A nanobody against an ASCH domain-containing protein

A surface that mixes acidic, basic and nonpolar side chains poses a chemical problem: a binder must cover the greasy patches without stranding the charges beside them. This site, formed largely by helices and loops of an ASCH domain-containing protein from Enterobacterales, was such a surface. All structures and effects below were computed by a model of the complex, and none was measured.

Target: MQQLTLVPRLMPAVRSGEKTSTIRWQEGDITMGPLRLVNQHDETDAVIVWVTQVDTLRLSEVAATLGKQEEWPDEVLLEGMREHYPEIRLSSEVQLITHLTPAETLQKLTKQ

Starting nanobody: EVQLQESGGGLVQAGGSLRLSCAASGRTGSIEEMGWFRQAPGKEREFVAEILWSSGYTYYADSVKGRFTISRDNAKNTVYLQMNSLKPEDTAVYYCAAGQFFSDKLAYWGQGTQVTVSS

Structure prediction before any mutation:
Amino acid sequence: MQQLTLVPRLMPAVRSGEKTSTIRWQEGDITMGPLRLVNQHDETDAVIVWVTQVDTLRLSEVAATLGKQEEWPDEVLLEGMREHYPEIRLSSEVQLITHLTPAETLQKLTKQ
Amino acid sequence: EVQLQESGGGLVQAGGSLRLSCAASGRTGSIEEMGWFRQAPGKEREFVAEILWSSGYTYYADSVKGRFTISRDNAKNTVYLQMNSLKPEDTAVYYCAAGQFFSDKLAYWGQGTQVTVSS
């Protein structure tokens, strides 16, 4: 099963269903289907989500794609992404990984 | 840019209560969560509590559950930390912080407010 790590702070937002996307740049490919999201500081703290969409697009297009234009204006998004990717630009092509909530994922898996 | 201003710190006797406030100004529409962290002398900064801005869901460190309550006043762009049953071990500088779910780090931090609990 494919896996991505998250910082501890973001695990509650994923579990609550409030965070349903992640942005990655120049990393290994993620595909549609099950994904294990793991607390990078505690391997026992993990959750399964179902990837429904992987988009390749410019960083500048991500906020509009998710309807997050108010929360993620260009300067906020660029500054935050540069914490992980110092060379990233608004023109950089990123992967936008969209997934179901953990509750929706469980529901999907049990209906099959 | 978002600015965060803490207030409400001070000296209190063990068993007492304090209420911290954190007022957000500037580009406050960019806030997706806010929270409180604390740092005692000689220790690493540690998580205390957070509130998810849209849903209002709250999360607490084990050491403060049942004693501390985080809340939000939507009209004032302000978060509060009600601290009850205070112990000397709660003595620390308390920091307000805020950020977005795309980022691993919280983008905005206040200057901190001192809380001192005497026995």

Residues were numbered sequentially along each chain, not by an antibody scheme. Every mutation was made in the binder, and each design was built on and compared with the reference, the best design up to that point.

(1) Carrying arginine in place of both Gly29 and Glu32, the binder was predicted to interact far more weakly than the reference. No reliable pose emerged. In CDR1, Gly29 had only grazed the target, but Glu32 had formed a salt bridge with the target's Lys68, packed against Glu71 and Trp72, and hydrogen-bonded to the latter. Reversing that charge probably set like against like, although the two mutations were not separated.

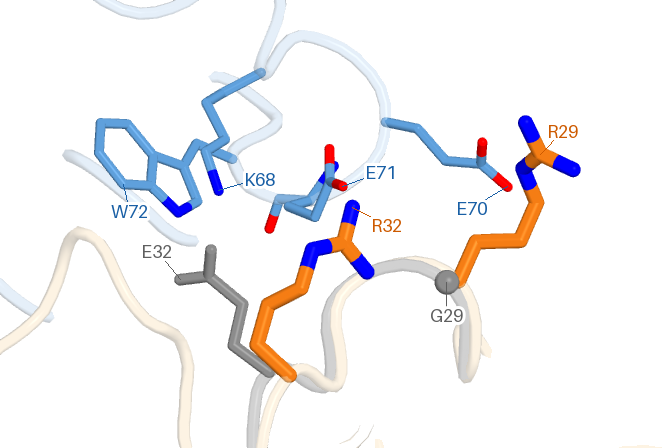
Arginines at binder positions 29 and 32, laid onto the earlier pose near target Lys68, Glu70, Glu71 and Trp72, with old side chains gray, new ones orange and target residues blue. These views use one predicted model apiece and draw its polar contacts as dashes; the text counts only contacts that most of the models share.

(2) With aspartate in place of Ser55 and asparagine in place of Tyr57, predicted affinity fell steeply. The model could not place the binder with confidence. In CDR2, Ser55 had hydrogen-bonded to the target's Glu18, and Tyr57 had rested on Ser16. A carboxylate would tend to repel Glu18, and asparagine offered less packing surface than a ring.

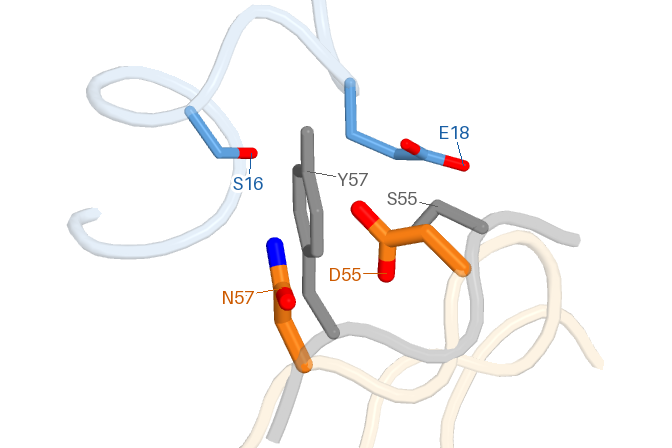
Binder Asp55 and Asn57 with target Ser16 and Glu18.

(3) In the modelled complex, the variant with phenylalanine in place of Glu32 bound far less favorably than the reference. Its pose was uncertain. A phenyl ring could supply neither the salt bridge to the target's Lys68 nor the hydrogen bond to Trp72. Together with design 1, this suggested that the position needed its polar, acidic group.

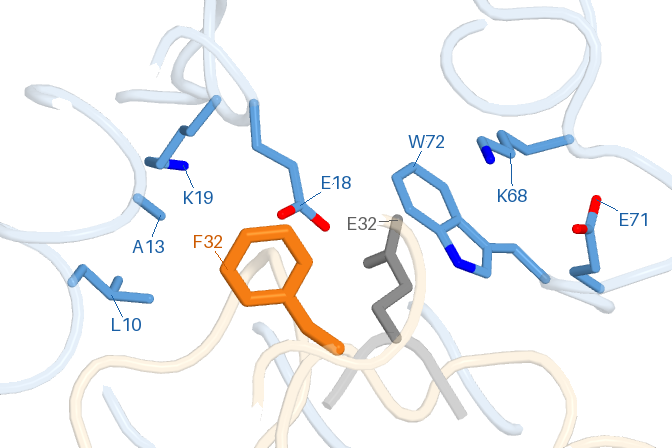
Phenylalanine in place of binder Glu32, with target Lys68, Glu71 and Trp72.

(4) Tyrosine in place of Lys105 seemed, by prediction, to hurt binding. Both side chains packed against the target's Glu83 from CDR3, so the contacts did not explain the loss. Removing a positive charge beside that carboxylate was a plausible cause.

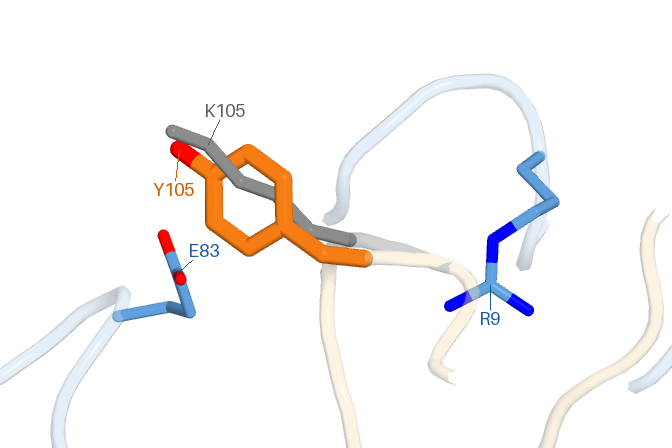
Tyrosine in place of binder Lys105, with target Arg9 and Glu83.

(5) Carrying tyrosine in place of Phe101 and leucine in place of Asp104, the binder formed a much weaker predicted interaction. No dependable complex resulted. In CDR3, Phe101 had packed against the target's Leu10, Ala13, Glu18 and Lys19, while Asp104 had lain against Val7 and His84 and hydrogen-bonded to His84. The added hydroxyl may have fitted poorly, or the carboxylate may have been missed.

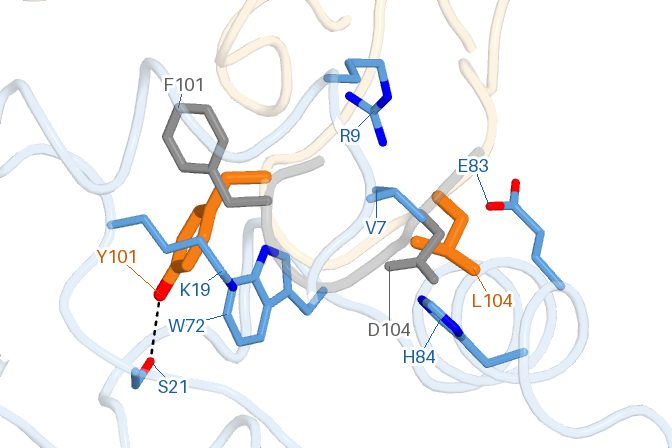
Binder Tyr101 and Leu104 with target Val7, Arg9, Lys19 and His84.

(6) With histidine in place of Trp53 and lysine in place of Phe101, computed affinity dropped sharply. The binder found no settled position. Trp53 in CDR2 had scarcely reached the target's Glu18, making position 101 the likelier cause: a flexible cation had replaced a well-packed ring next to the target's Lys19.

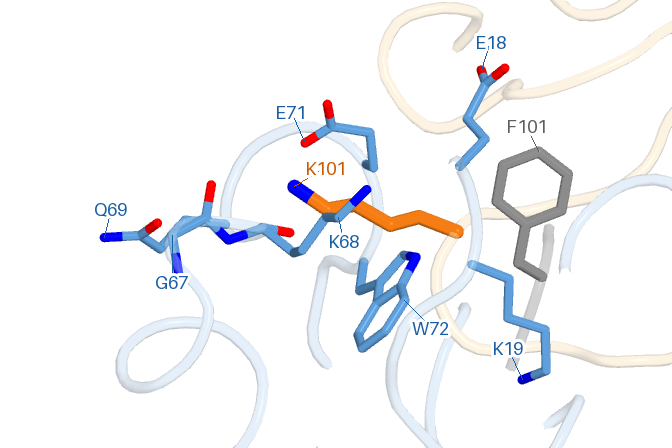
Lysine in place of binder Phe101, laid onto the earlier pose near target Glu18, Lys19 and Lys68.

(7) In simulations, the variant with aspartate in place of Phe102 and serine in place of Leu106 bound far less favorably. Its placement was unreliable. In CDR3, Phe102 had occupied a hydrophobic patch formed by the target's Trp72, Val76, Leu77, Gly80 and Met81, and Leu106 had leaned on Arg9. Burying a carboxylate in that patch would be costly, and serine probably gave up packing as well.

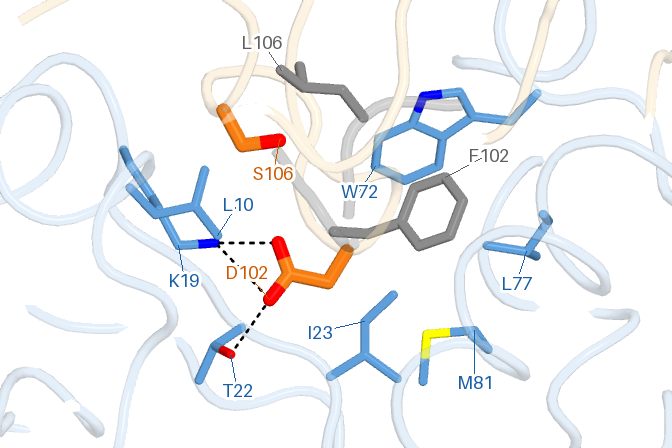
Binder Asp102 and Ser106 with target Trp72, Leu77 and Met81.

(8) Glutamine in place of Glu33, with lysine in place of Ser54, appeared to harm predicted binding. In CDR1, position 33 exchanged its packing and salt bridge with the target's Arg9 for a hydrogen bond. Lys54 in CDR2 formed a salt bridge with the target's Glu71, where serine had merely brushed Glu18, and the binder's Phe102 lost contact with Met81. The new ion pair apparently did not repay these losses.

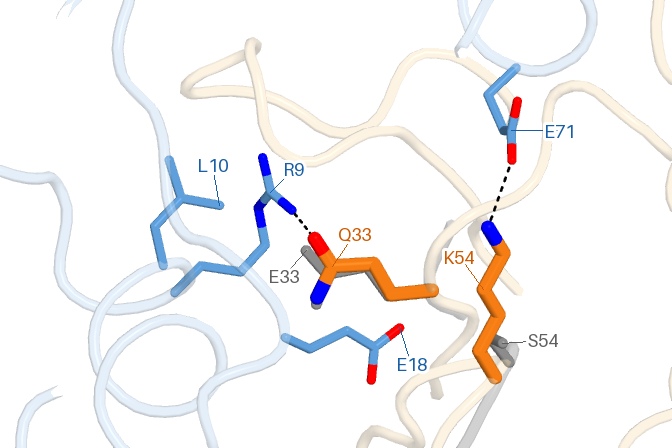
Binder Gln33 and Lys54 with target Arg9, Glu18 and Glu71.

(9) Carrying asparagine in place of Arg27 and serine in place of Phe102, the binder was expected to interact far more weakly. The model reached no firm arrangement. Arg27 in CDR1 had packed on the target's Pro73 and paired with Glu75. Asparagine lacked that charge, and serine was presumably too small for the hydrophobic patch; either could have been responsible.

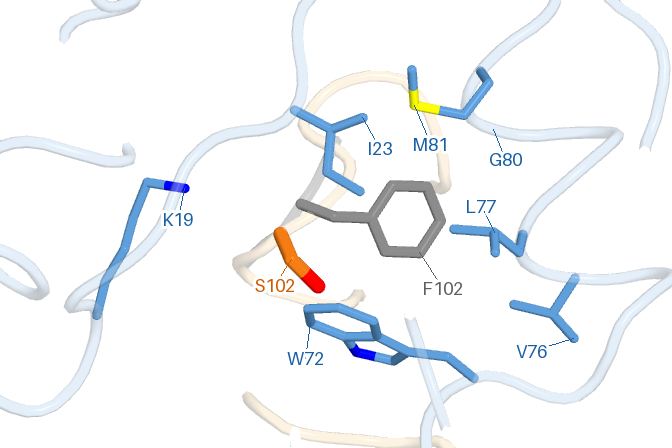
Serine in place of binder Phe102, laid onto the earlier pose near target Trp72, Val76, Leu77, Gly80 and Met81.

(10) With valine in place of Leu106, predicted affinity declined greatly. Leucine had packed against the target's Arg9, which valine hardly reached. A backbone hydrogen bond to Arg9 was lost at the binder's Asp104 and gained at Gln100, and Ser55 gained packing on the target's Glu18. Poorer contact with Arg9, and perhaps a shifted CDR3, seemed to outweigh the gains.

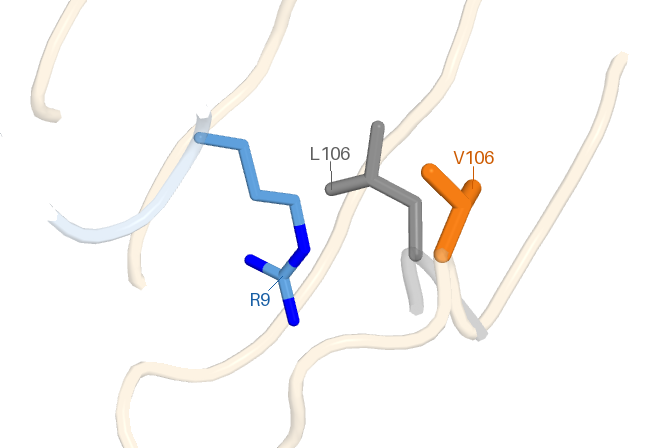
Valine in place of binder Leu106, with target Arg9.

(11) The variant with only glutamine in place of Glu33 bound far less favorably in the model. No trustworthy pose remained. Glutamine kept the size of glutamate but not its charge, which pointed to the salt bridge with the target's Arg9. The milder loss in design 8 suggested that Lys54 had partly compensated there.

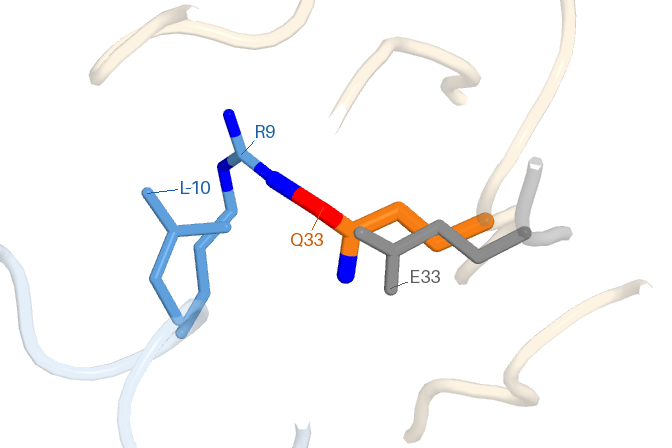
Glutamine in place of binder Glu33, with target Arg9 and Leu10.

(12) Glycine in place of Phe101, with methionine in place of Phe102, was predicted to damage binding severely. The geometry of the complex was left in doubt. Glycine offered no side chain to the target's Leu10, Ala13, Glu18 and Lys19, and methionine, though nonpolar, may have been a poor substitute for a flat ring beside Trp72.

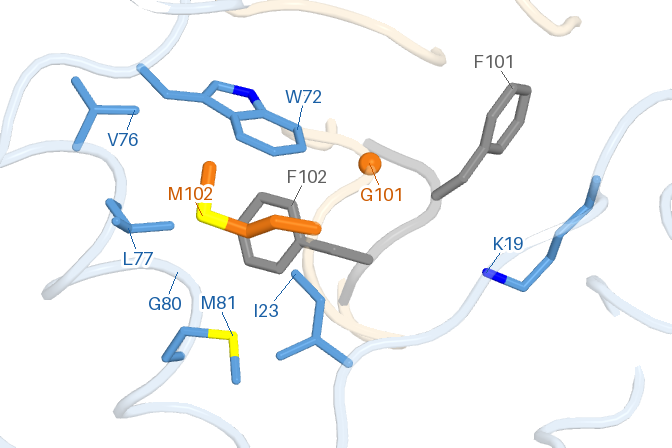
Binder Gly101 and Met102 with target Lys19, Trp72, Leu77 and Met81.

(13) Carrying aspartate in place of Glu33 and asparagine in place of Glu50, the binder formed a stronger predicted interaction, and this design became the reference. Asp33 preserved the salt bridge to the target's Arg9. In CDR2, Glu50 had skimmed the target's Arg9 and Pro12, and Asn50 skimmed only Arg9. The binder's Gln100 gained a backbone hydrogen bond to Arg9, while Tyr57 lost contact with the target's Ser16 and Asp104 with His84. Shedding a poorly paired charge may have helped, but neither mutation was tested alone.

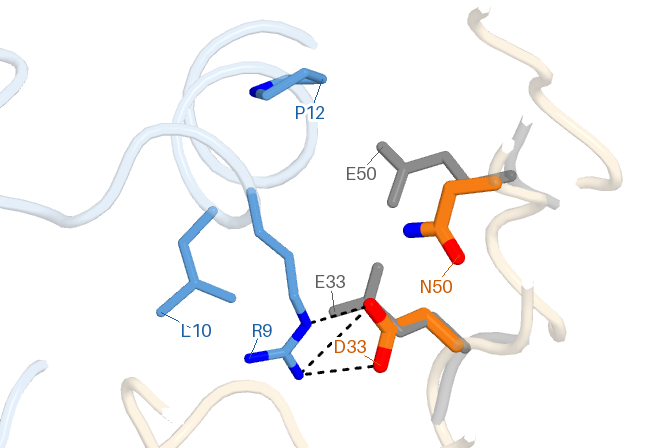
Binder Asp33 and Asn50 with target Arg9, Leu10 and Pro12.

(14) With serine in place of Gly29 and lysine in place of Ser54, computed affinity was essentially unmoved, and the reference stayed. Position 29 still only grazed the target's Glu70 and Glu71, and position 54 its Glu18, although the binder's Asp104 regained packing on His84. Lys54 formed no salt bridge this time. Both positions seemed peripheral.

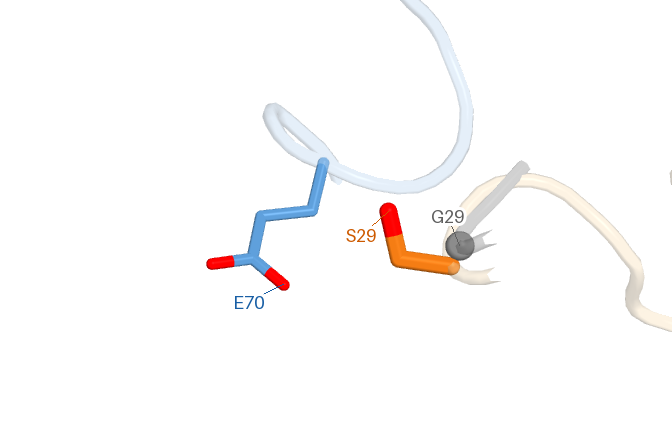
Serine in place of binder Gly29, with target Glu70.

(15) In simulations, the variant with asparagine in place of Gly29 and aspartate in place of Phe101 bound far less favorably. It could not be positioned reliably. Since position 29 had just accepted serine, suspicion fell on Asp101, which brought a charge to the target's nonpolar Leu10 and Ala13 and its acidic Glu18.

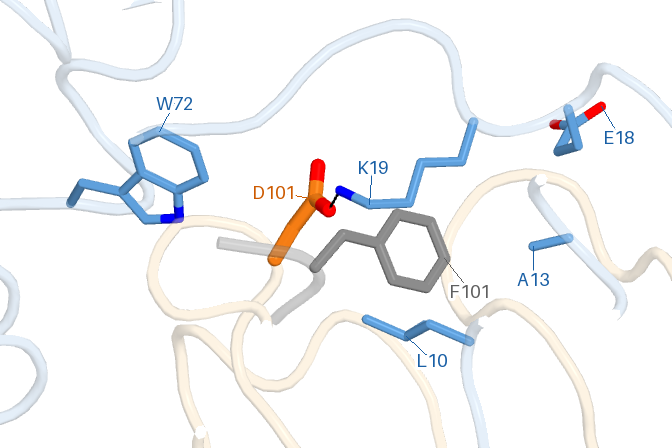
Aspartate in place of binder Phe101, with target Leu10, Ala13, Glu18 and Lys19.

(16) Valine in place of Leu52, with proline in place of Leu106, seemed to help predicted binding, and both were carried forward. In CDR2, Val52 packed on the target's Pro12 and Ala13, where leucine had met Ala13 and Glu18. Pro106 kept the packing on Arg9 that valine had largely lost in design 10. The binder's framework also engaged, Phe37 with the target's Arg9 and Phe47 with Pro8 and Arg9, while Phe101 left Leu10 and Tyr59 lost a hydrogen bond to the Arg9 backbone. A stiffer CDR3 or a closer nonpolar fit could have explained the gain.

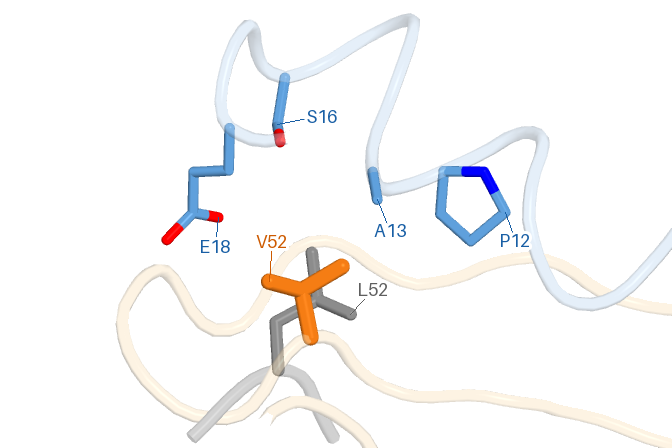
Valine in place of binder Leu52, with target Pro12, Ala13, Ser16 and Glu18.

(17) Carrying isoleucine in place of Tyr59, the binder was predicted to interact more strongly, and this design became the reference. In CDR2, tyrosine had packed on the target's Pro8, Met11, Pro12 and Asp45 and hydrogen-bonded to Asn39 and Asp45. Isoleucine kept only the three nonpolar partners, and the binder's Phe37 left Arg9. The hydrogen bonds may have been worth less than an aliphatic fit, since polar groups must shed water to pair.

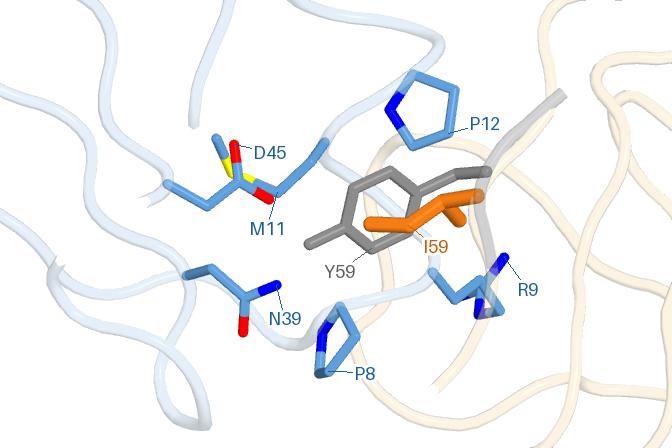
Isoleucine in place of binder Tyr59, with target Pro8, Met11, Pro12, Asn39 and Asp45.

(18) With tyrosine in place of Ile59 and leucine in place of Phe101, predicted affinity fell a long way. Tyr59 recovered its hydrogen bonds to the target's Asn39 and Asp45 but lacked contact with Met11. Leu101 kept the ring's partners, Ala13, Glu18 and Lys19, and the backbone hydrogen bond to Lys19; a few contacts were even gained elsewhere. Contacts thus explained little. The loss exceeded the gain of design 17, hinting that leucine filled this position less well.

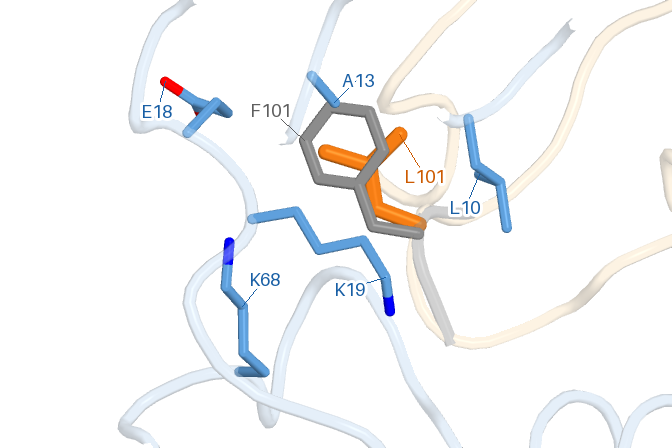
Leucine in place of binder Phe101, with target Ala13, Glu18 and Lys19.

Design 17 was the best overall, with a confidently modelled interface and far better predicted binding than the start. It carried Asp33, Asn50, Val52, Ile59 and Pro106.

Final nanobody: EVQLQESGGGLVQAGGSLRLSCAASGRTGSIEDMGWFRQAPGKEREFVANIVWSSGYTIYADSVKGRFTISRDNAKNTVYLQMNSLKPEDTAVYYCAAGQFFSDKPAYWGQGTQVTVSS

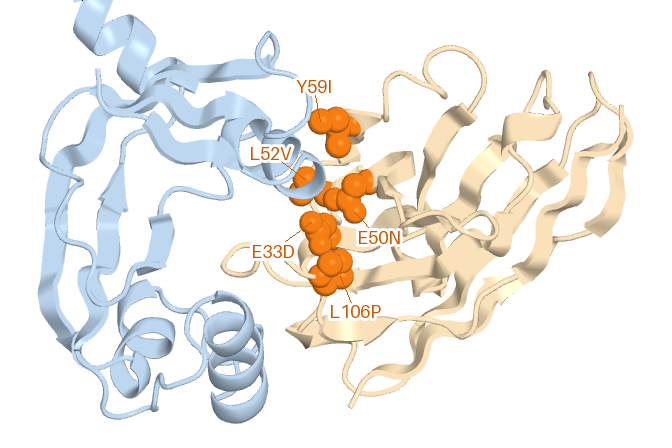
The final complex, with the target pale blue, the binder pale orange and the side chains that differ from the start as orange spheres.

The predictions favored a binder with phenylalanines at 101 and 102, the first against the target's Ala13, Glu18 and Lys19, the second in the hydrophobic patch beside Trp72. Every design that replaced either fared far worse, though always with a second mutation present. They also favored acids at binder positions 32 and 33, facing the target's Lys68 and Arg9, and lysine at 105 beside Glu83. Compact nonpolar side chains suited the target's stretch from Pro8 to Ala13: isoleucine at 59 and, as a pair, valine at 52 and proline at 106. Asn50 and Ser55 supplied neutral hydrogen bonds to the target's Arg9 backbone and Glu18. The changes to avoid, by these predictions, were neutralizing or reversing the paired charges, putting small or charged groups in place of the two rings, and loosening the packing around the target's Arg9.